Side-chain replacements in a minibinder against a Streptomyces DUF3291 protein

The target was a DUF3291 domain-containing protein from Streptomyces, or possibly one domain of it: MAMTTYELAQVNIGRRKYALDAPEMKDFTDNLSPVNAVAEGFDGFVWRFRDETADNATEQRIFGDDQLLVNMSVWRDTAALTAFMYQGTHRELLSRRFEFFERVQEAMAALWWVPSGHRPTIADAEHRLTLLRTHGPTPDAFTLRTSFPPPTA

The starting design was a minibinder of 70 residues: MDLFDALFEDDEEGAVFTKEEIEELDEIIESGDYEEFGKAFLQFLEKAFEEHGDDLDEFLHWMMLLSYNN

Here is the predicted structure of the unmutated complex.
């Protein structure tokens, strides 16, 4: 007997001040590139969005903005994501965030449920961020502070 | 002043989490009870941000973006 199960999709974005390969980004990117192996081994990790090719970089823009860094992944649930965030937090980079990223005044992170096995796209992330920005948290797009259980099926 | 700047000025004083809170969070994660962890984590953060809920949402966004480095 098959039952639909759900997994938690998350996207977070940041508008970077410089190209990722610029010297001004080095302290950020030096701490970035090995970390994905840690996330991929964490209890409750399912999948992360990857930059598959250099010649398709423009196809991976969110909102048509090539300065928006996109981190998108799928987790078993909000608790697993939260546990990873706690163990993965880099306090120095947090305090220096505006050396690397611009201030923003609207939602830059969103959570939503997907059926197990589904992989969100950039277009999905645009949609969910737009829902969150328009309506605030709902079961269709929400935040860690205001979260919702997976759909019942 | 940006609450984020205050969060990282010092060791135990002025930090988002007290040493005791960090020890409790670490113990809960080690036990594998992520539901209890998530509850305690958000409870401690809401206490630290008190009447600054919009700042809490922004803090969580930056945590998500920058946790990429672990």
């Amino acid at each position: 007997m098959a039952m639909t199960t759900y997994e938690l999709a998350q996207v977070n974005i940041g508008r970077r001040k410089y190209a990722l390969d610029a010297p001004e980004m080095k302290d950020f990117t030096d701490n970035l590139s090995p970390v994905n192996a840690v996330a991929e081994g964490f209890d409750g990790f399912v999948w992360r969005f990857r930059d598959e090719t250099a010649d398709n970089a423009t196809e991976q823009r969110i909102f048509g903005d090539d300065q928006l860094l996109v981190n998108m992944s799928v987790w078993r649930d909000t608790a697993a994501l939260t546990a990873f965030m706690y163990q993965g937090t880099h306090r120095e980079l947090l305090s220096r965030r505006f050396e690397f990223f611009e201030r923003v005044q609207e939602a830059m992170a969103a959570l939503w449920w997907v059926p197990s096995g589904h992989r969100p796209t950039i277009a999905d992330a645009e949609h969910r961020l737009t829902l969150l920005r328009t309506h605030g948290p709902t079961p269709d797009a929400f935040t860690l502070r205001t979260s919702f259980p997976p759909p019942t099926a | 002043m940006d609450l984020f700047d205050a969060l990282f000025e010092d060791d135990e004083e002025g930090a988002v989490f007290t040493k005791e809170e960090i020890e409790e969070l670490d113990e809960i994660i080690e036990s594998g009870d992520y539901e209890e962890f998530g509850k305690a984590f958000l409870q401690f953060l809401e206490k630290a941000f008190e009447e600054h809920g919009d700042d809490l949402d922004e803090f969580l966004h930056w945590m998500m973006l920058l946790s990429y480095n672990n």

The site was largely helical. The binder's first two helices lay against target Thr82, Ala83 and Tyr86, while its third met nonpolar target residues, including Phe28, Met85, Leu94 and Phe101, with Arg145 at one end. All structures and changes in binding described here were computed rather than measured. Each variant was made from, and compared with, the best design so far, called the working design.

The model suggested that changing aspartate 2 to tyrosine, phenylalanine 41 to asparagine and serine 67 to asparagine left affinity far lower than before. Asp2 had formed a salt bridge with target Arg97, Phe41 had rested on target Thr82 and Tyr86, and Ser67 on target Phe84 and Gly88. The variant could not be placed reliably on the target, so no single cause could be identified, and it was discarded.

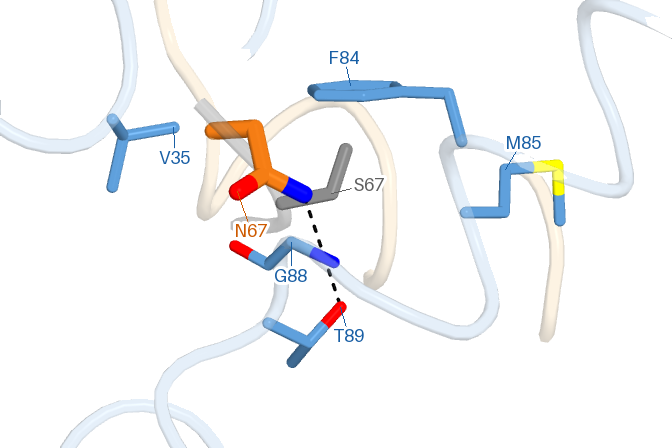
Serine 67 to asparagine, with the old side chain in gray, the new in orange, and target residues including Phe84 and Gly88 in blue. Throughout, dashed lines are the polar contacts of just the one model drawn; the description keeps to bonds found in a majority of the models.

In this binder, changing tyrosine 68 to phenylalanine and asparagine 70 to arginine did not appreciably alter predicted binding. Without its hydroxyl, residue 68 lost a hydrogen bond to target Arg48 and lay against target Val35 and His90. Arg70 added a hydrogen bond to the backbone of target Tyr86. Losses and gains may have balanced, and the starting design was retained.

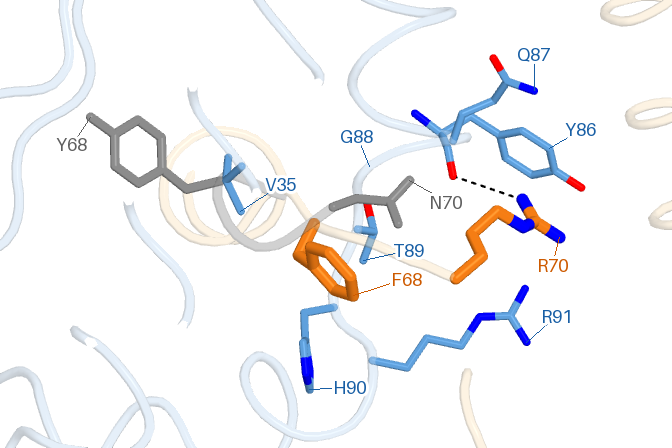
Tyrosine 68 to phenylalanine and asparagine 70 to arginine near target Val35, Tyr86 and His90, with the old binder overlaid on the new pose.

Changing leucine 60 to phenylalanine and asparagine 69 to aspartate in the working design shifted modelled binding unfavorably. Phe60 reached beyond target Leu144 to Leu81, Met85, Ala109 and Leu111, while residue 69 stayed against target Leu32. A charge beside that leucine may have been costly, or the ring may have crowded its neighbors. Neither replacement was kept.

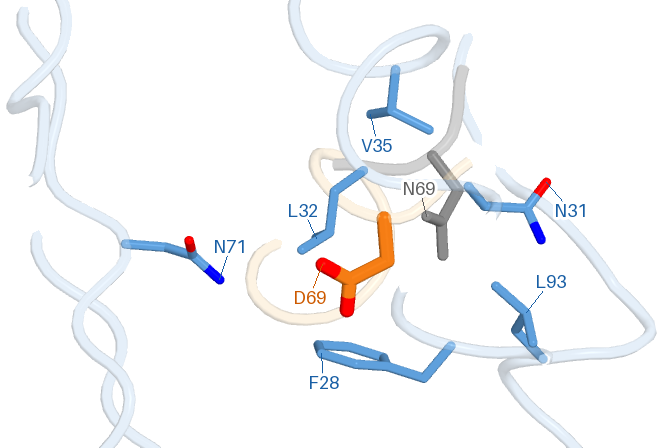
Asparagine 69 to aspartate, near target Phe28, Leu32 and Asn71.

With tyrosine 34 changed to arginine and leucine 65 to isoleucine, predicted affinity came out far behind that of the working design. Arg34 gained a salt bridge to target Asp43 but gave up target Ala80 and Ala83. Ile65 lost contact with target Ile13 and a backbone hydrogen bond to target Asn12. The new charge pair apparently could not repay these losses, and the variant was dropped.

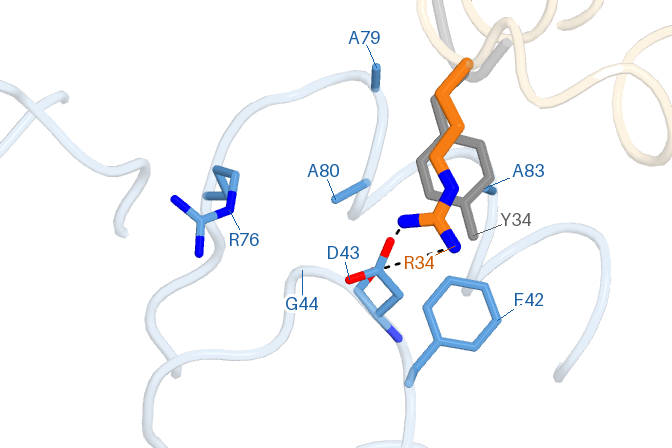
Tyrosine 34 to arginine, near target Phe42, Asp43 and Ala79.

Changing aspartate 2 to phenylalanine and leucine 66 to phenylalanine was a predicted gain for binding. Residue 2 lost its salt bridge and found no lasting partner. Phe66 kept the leucine's contacts with target Phe28, Leu93 and Leu94, added Arg97, Phe100 and Phe101, and made a backbone hydrogen bond with target His90. Better filling of this largely nonpolar pocket seemed the likelier cause, although the replacements were not tested apart. Both entered the working design.

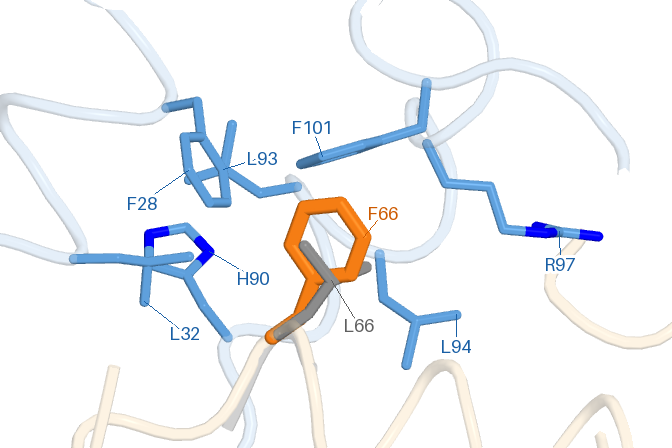
Leucine 66 to phenylalanine, among target Phe28, Leu93, Leu94 and Phe101.

The computed verdict on tyrosine 34 to phenylalanine with phenylalanine 37 to proline was a probable large loss in affinity. The binder shifted, residue 34 left target Asp43, Ala79 and Ala83, and residue 37 lost target Thr82 and Ala83, keeping only Tyr86. Proline lacks the backbone hydrogen that helices use for bonding, so it may have distorted the second helix. The pair was rejected.

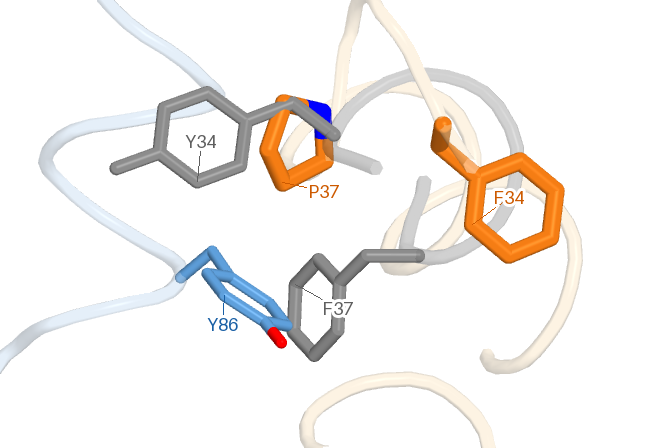
Tyrosine 34 to phenylalanine and phenylalanine 37 to proline with target Tyr86, the old binder overlaid on the new pose.

The model suggested that changing isoleucine 22 to valine, isoleucine 29 to valine and phenylalanine 49 to tryptophan left affinity lower. Val22 made a backbone hydrogen bond to target Tyr86, and Val29 traded target Ala83 for Tyr86. Trp49 reached target Leu144 and Arg145, while binder Leu56, Leu60 and Met64 lost contacts there. These exchanges did not clearly explain the decline, and the working design stood.

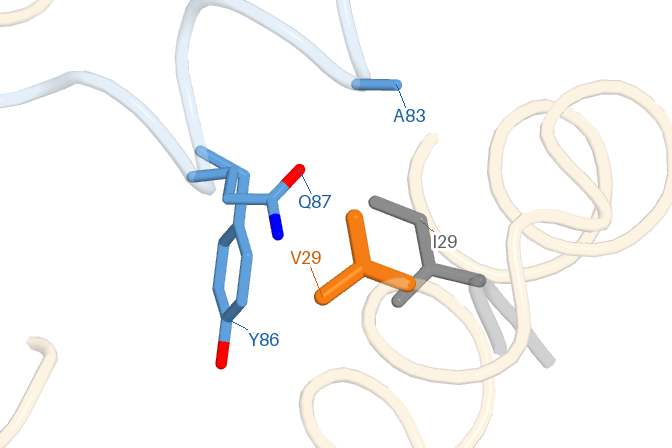
Isoleucine 29 to valine, beside target Ala83, Tyr86 and Gln87.

In this binder, changing tyrosine 34 to histidine and tyrosine 68 to phenylalanine sharply reduced predicted binding. His34 held only target Ala79, losing Asp43 and Ala83, while Phe68 settled on target Phe84, which the tyrosine had only grazed. Because Phe68 had been tolerated in an earlier pairing, the smaller ring at 34 was the likelier cause. Neither was carried forward.

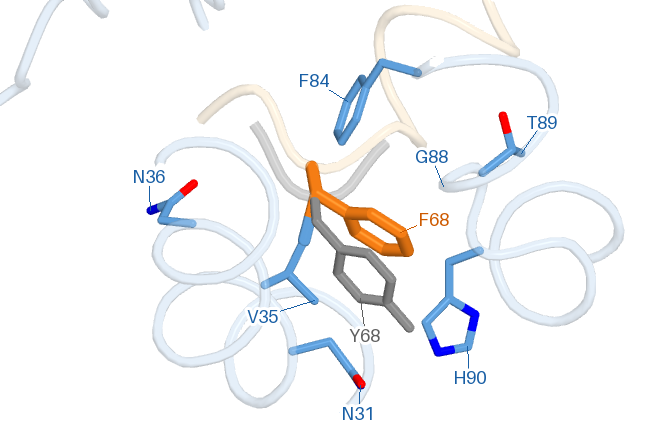
Tyrosine 68 to phenylalanine, near target Val35, Asn36 and Phe84.

Changing aspartate 26 to serine, glutamate 35 to lysine and phenylalanine 41 to alanine in the working design shifted modelled binding very unfavorably. No dependable bound arrangement emerged, and the variant was set aside. Lys35 might have relieved repulsion from target Asp77, but the other replacements removed side chains that had engaged target Tyr86, Asp26 by hydrogen bonding and Phe41 by packing.

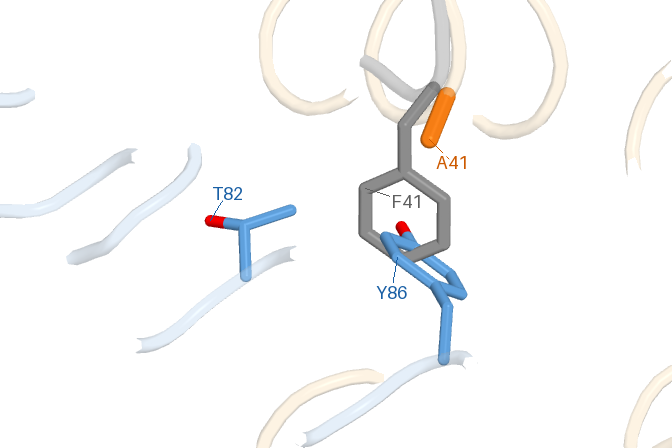
Phenylalanine 41 to alanine, with target Thr82 and Tyr86.

With leucine 60 and methionine 64 each changed to glutamate, computed affinity came out far behind that of the working design. Glu60 still lay against target Leu144, and Glu64 against target Asn12 and Met85. New hydrogen bonds to target Arg145 and Asn12 probably could not offset the cost of stripping water from carboxylates on a nonpolar surface. Both were discarded.

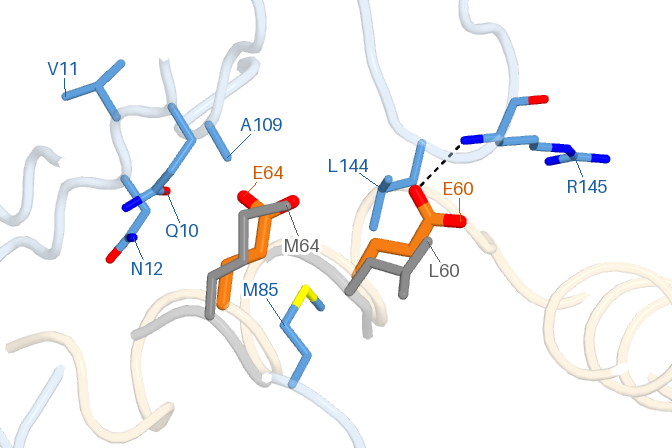
Leucine 60 and methionine 64 to glutamate, near target Asn12, Met85, Leu144 and Arg145.

Changing phenylalanines 4 and 41 to tyrosine was a large predicted loss for binding. Residue 4 still touched target Arg97, and residue 41 target Thr82 and Tyr86, so their contacts did not explain the result. A poorly accommodated hydroxyl was one possibility, and binder Leu65 also lost target Phe28. The phenylalanines stayed.

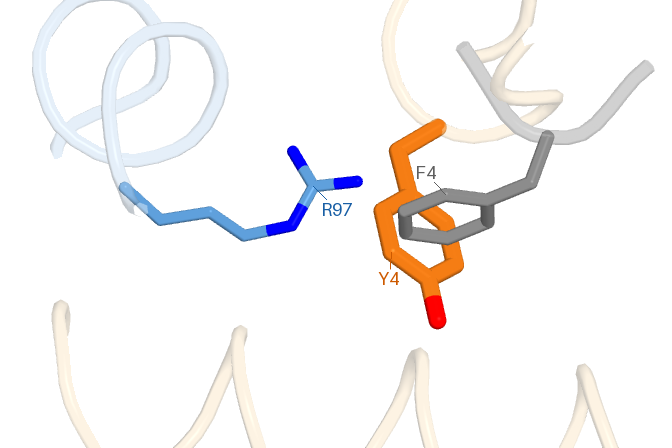
Phenylalanine 4 to tyrosine beside target Arg97, with the old binder overlaid on the new pose.

The computed verdict on isoleucine 29 to valine, aspartate 55 to glutamate and serine 67 to alanine was a probable gain in affinity. Val29 added target Tyr86 while keeping Ala83 and Gln87, and residue 55 had no stable partner before or after. Ala67 met target Gly88 and Thr89 as well as Phe84. Alanine favors helices and has no hydroxyl to satisfy, which may have suited this close approach, though its contribution was not isolated. All three joined the working design.

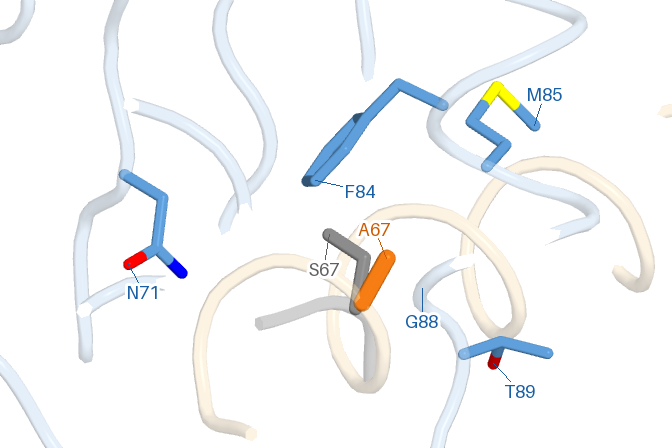
Serine 67 to alanine, near target Phe84, Gly88 and Thr89.

The model suggested that changing glycine 38 to glutamate and phenylalanine 49 to tryptophan left affinity higher than before. Gly38 had only brushed target Thr82, whereas Glu38 lay against target Thr78 and Ala79 and hydrogen-bonded to the threonine. Replacing glycine may also have steadied the helix. Trp49 reached target Leu144 and Arg145, where the phenylalanine had made no lasting contact. Both were kept. Val29 and Trp49 had now each appeared in an improved variant, suggesting that their earlier setback reflected Val22 or the particular combination.

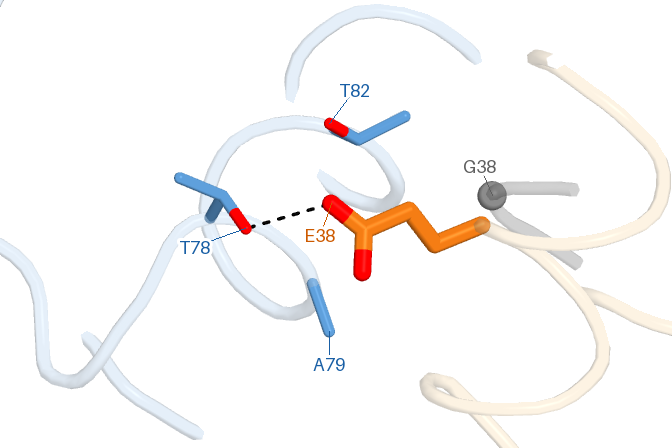
Glycine 38 to glutamate, beside target Thr78, Ala79 and Thr82.

In this binder, changing leucine 3 to alanine and phenylalanine 37 to methionine greatly reduced predicted binding. Residue 3 lost target Phe98, and residue 37 exchanged target Thr82, Ala83 and Tyr86 for Gln87 alone. A flexible chain seemed a poor substitute for a ring lying across the target helix, although shortening residue 3 may also have mattered. The variant was dropped.

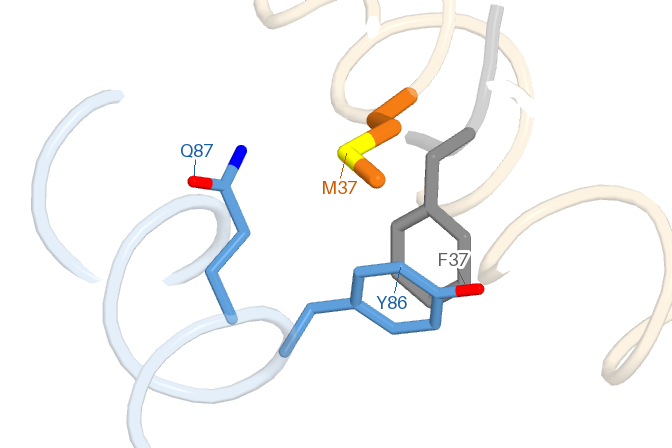
Phenylalanine 37 to methionine near target Tyr86 and Gln87, with the old binder overlaid on the new pose.

Changing methionine 63 to histidine and leucine 65 to valine in the working design shifted modelled binding very unfavorably. His63 added a hydrogen bond to target Thr89 but lost Met85 and Tyr86, and the shorter Val65 touched target Asn12 in place of Phe28. Trading nonpolar packing for polar contact plausibly weakened the interface, and neither replacement was kept.

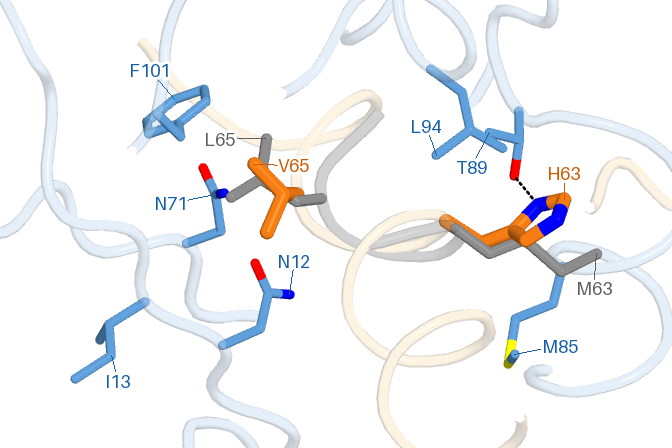
Methionine 63 to histidine and leucine 65 to valine, among target Asn12, Met85, Thr89 and Phe101.

With aspartate 5 changed to leucine, tryptophan 62 to methionine and leucine 65 to methionine, predicted affinity came out far behind that of the working design. Residue 5 lost its backbone hydrogen bond to target Ser95, and residue 62 kept target Arg97 and Phe101 but lost Phe98. Met65 added target Asn12 and Ile13. Removal of the broad tryptophan ring was a plausible but unproven cause, and the variant was rejected.

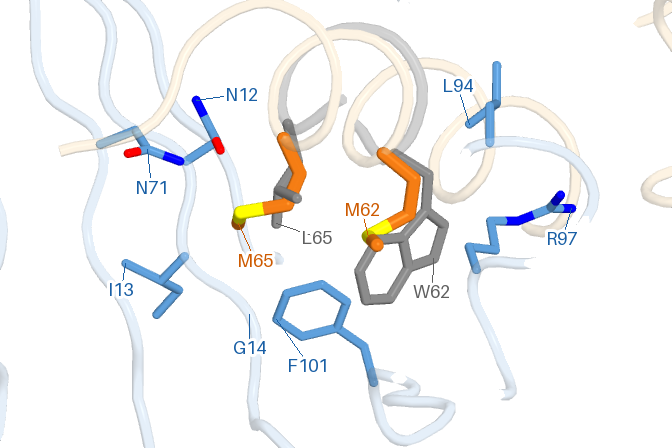
Tryptophan 62 and leucine 65 to methionine, near target Asn12, Ile13, Arg97 and Phe101.

The best design overall carried Phe2, Val29, Glu38, Trp49, Glu55, Phe66 and Ala67. It was predicted to bind far better than the starting design, and its interface was modelled with confidence.

Its sequence was: MFLFDALFEDDEEGAVFTKEEIEELDEIVESGDYEEFEKAFLQFLEKAWEEHGDELDEFLHWMMLFAYNN

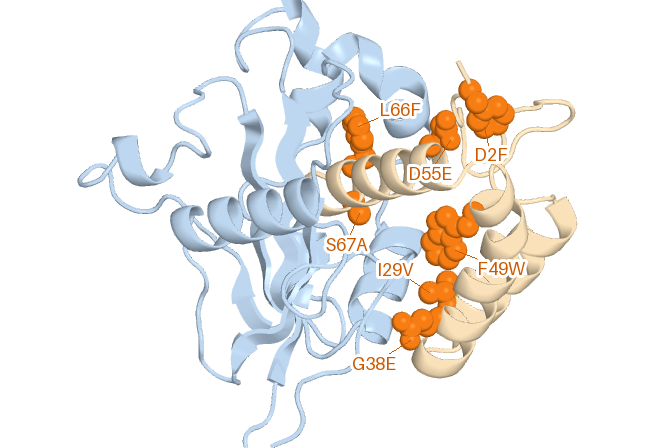
The final complex, with the target in pale blue, the binder in pale orange and side chains that differ from the start as orange spheres.

Taken together, and allowing that replacements always came in groups, the predictions favored a binder with two mainly nonpolar contact surfaces. On the third helix, they favored large aromatic side chains at 62 and 66 against target Arg97 and Phe101, leucine or methionine as originally placed at 60, 63, 64 and 65, and a small alanine at 67. On the second helix, they favored tyrosine at 34 and phenylalanine at 37 and 41, covering the target from Ala79 to Tyr86. Binder Asp26, Val29, Glu38 and Trp49 bordered these surfaces, and Asp54 and Asp57 paired with target Arg145. The predictions disfavored every variant that altered the rings at 34, 37, 41 or 62 or placed acidic side chains at 60, 64 or 69, and an added hydrogen bond or salt bridge did not appear to compensate for lost nonpolar packing.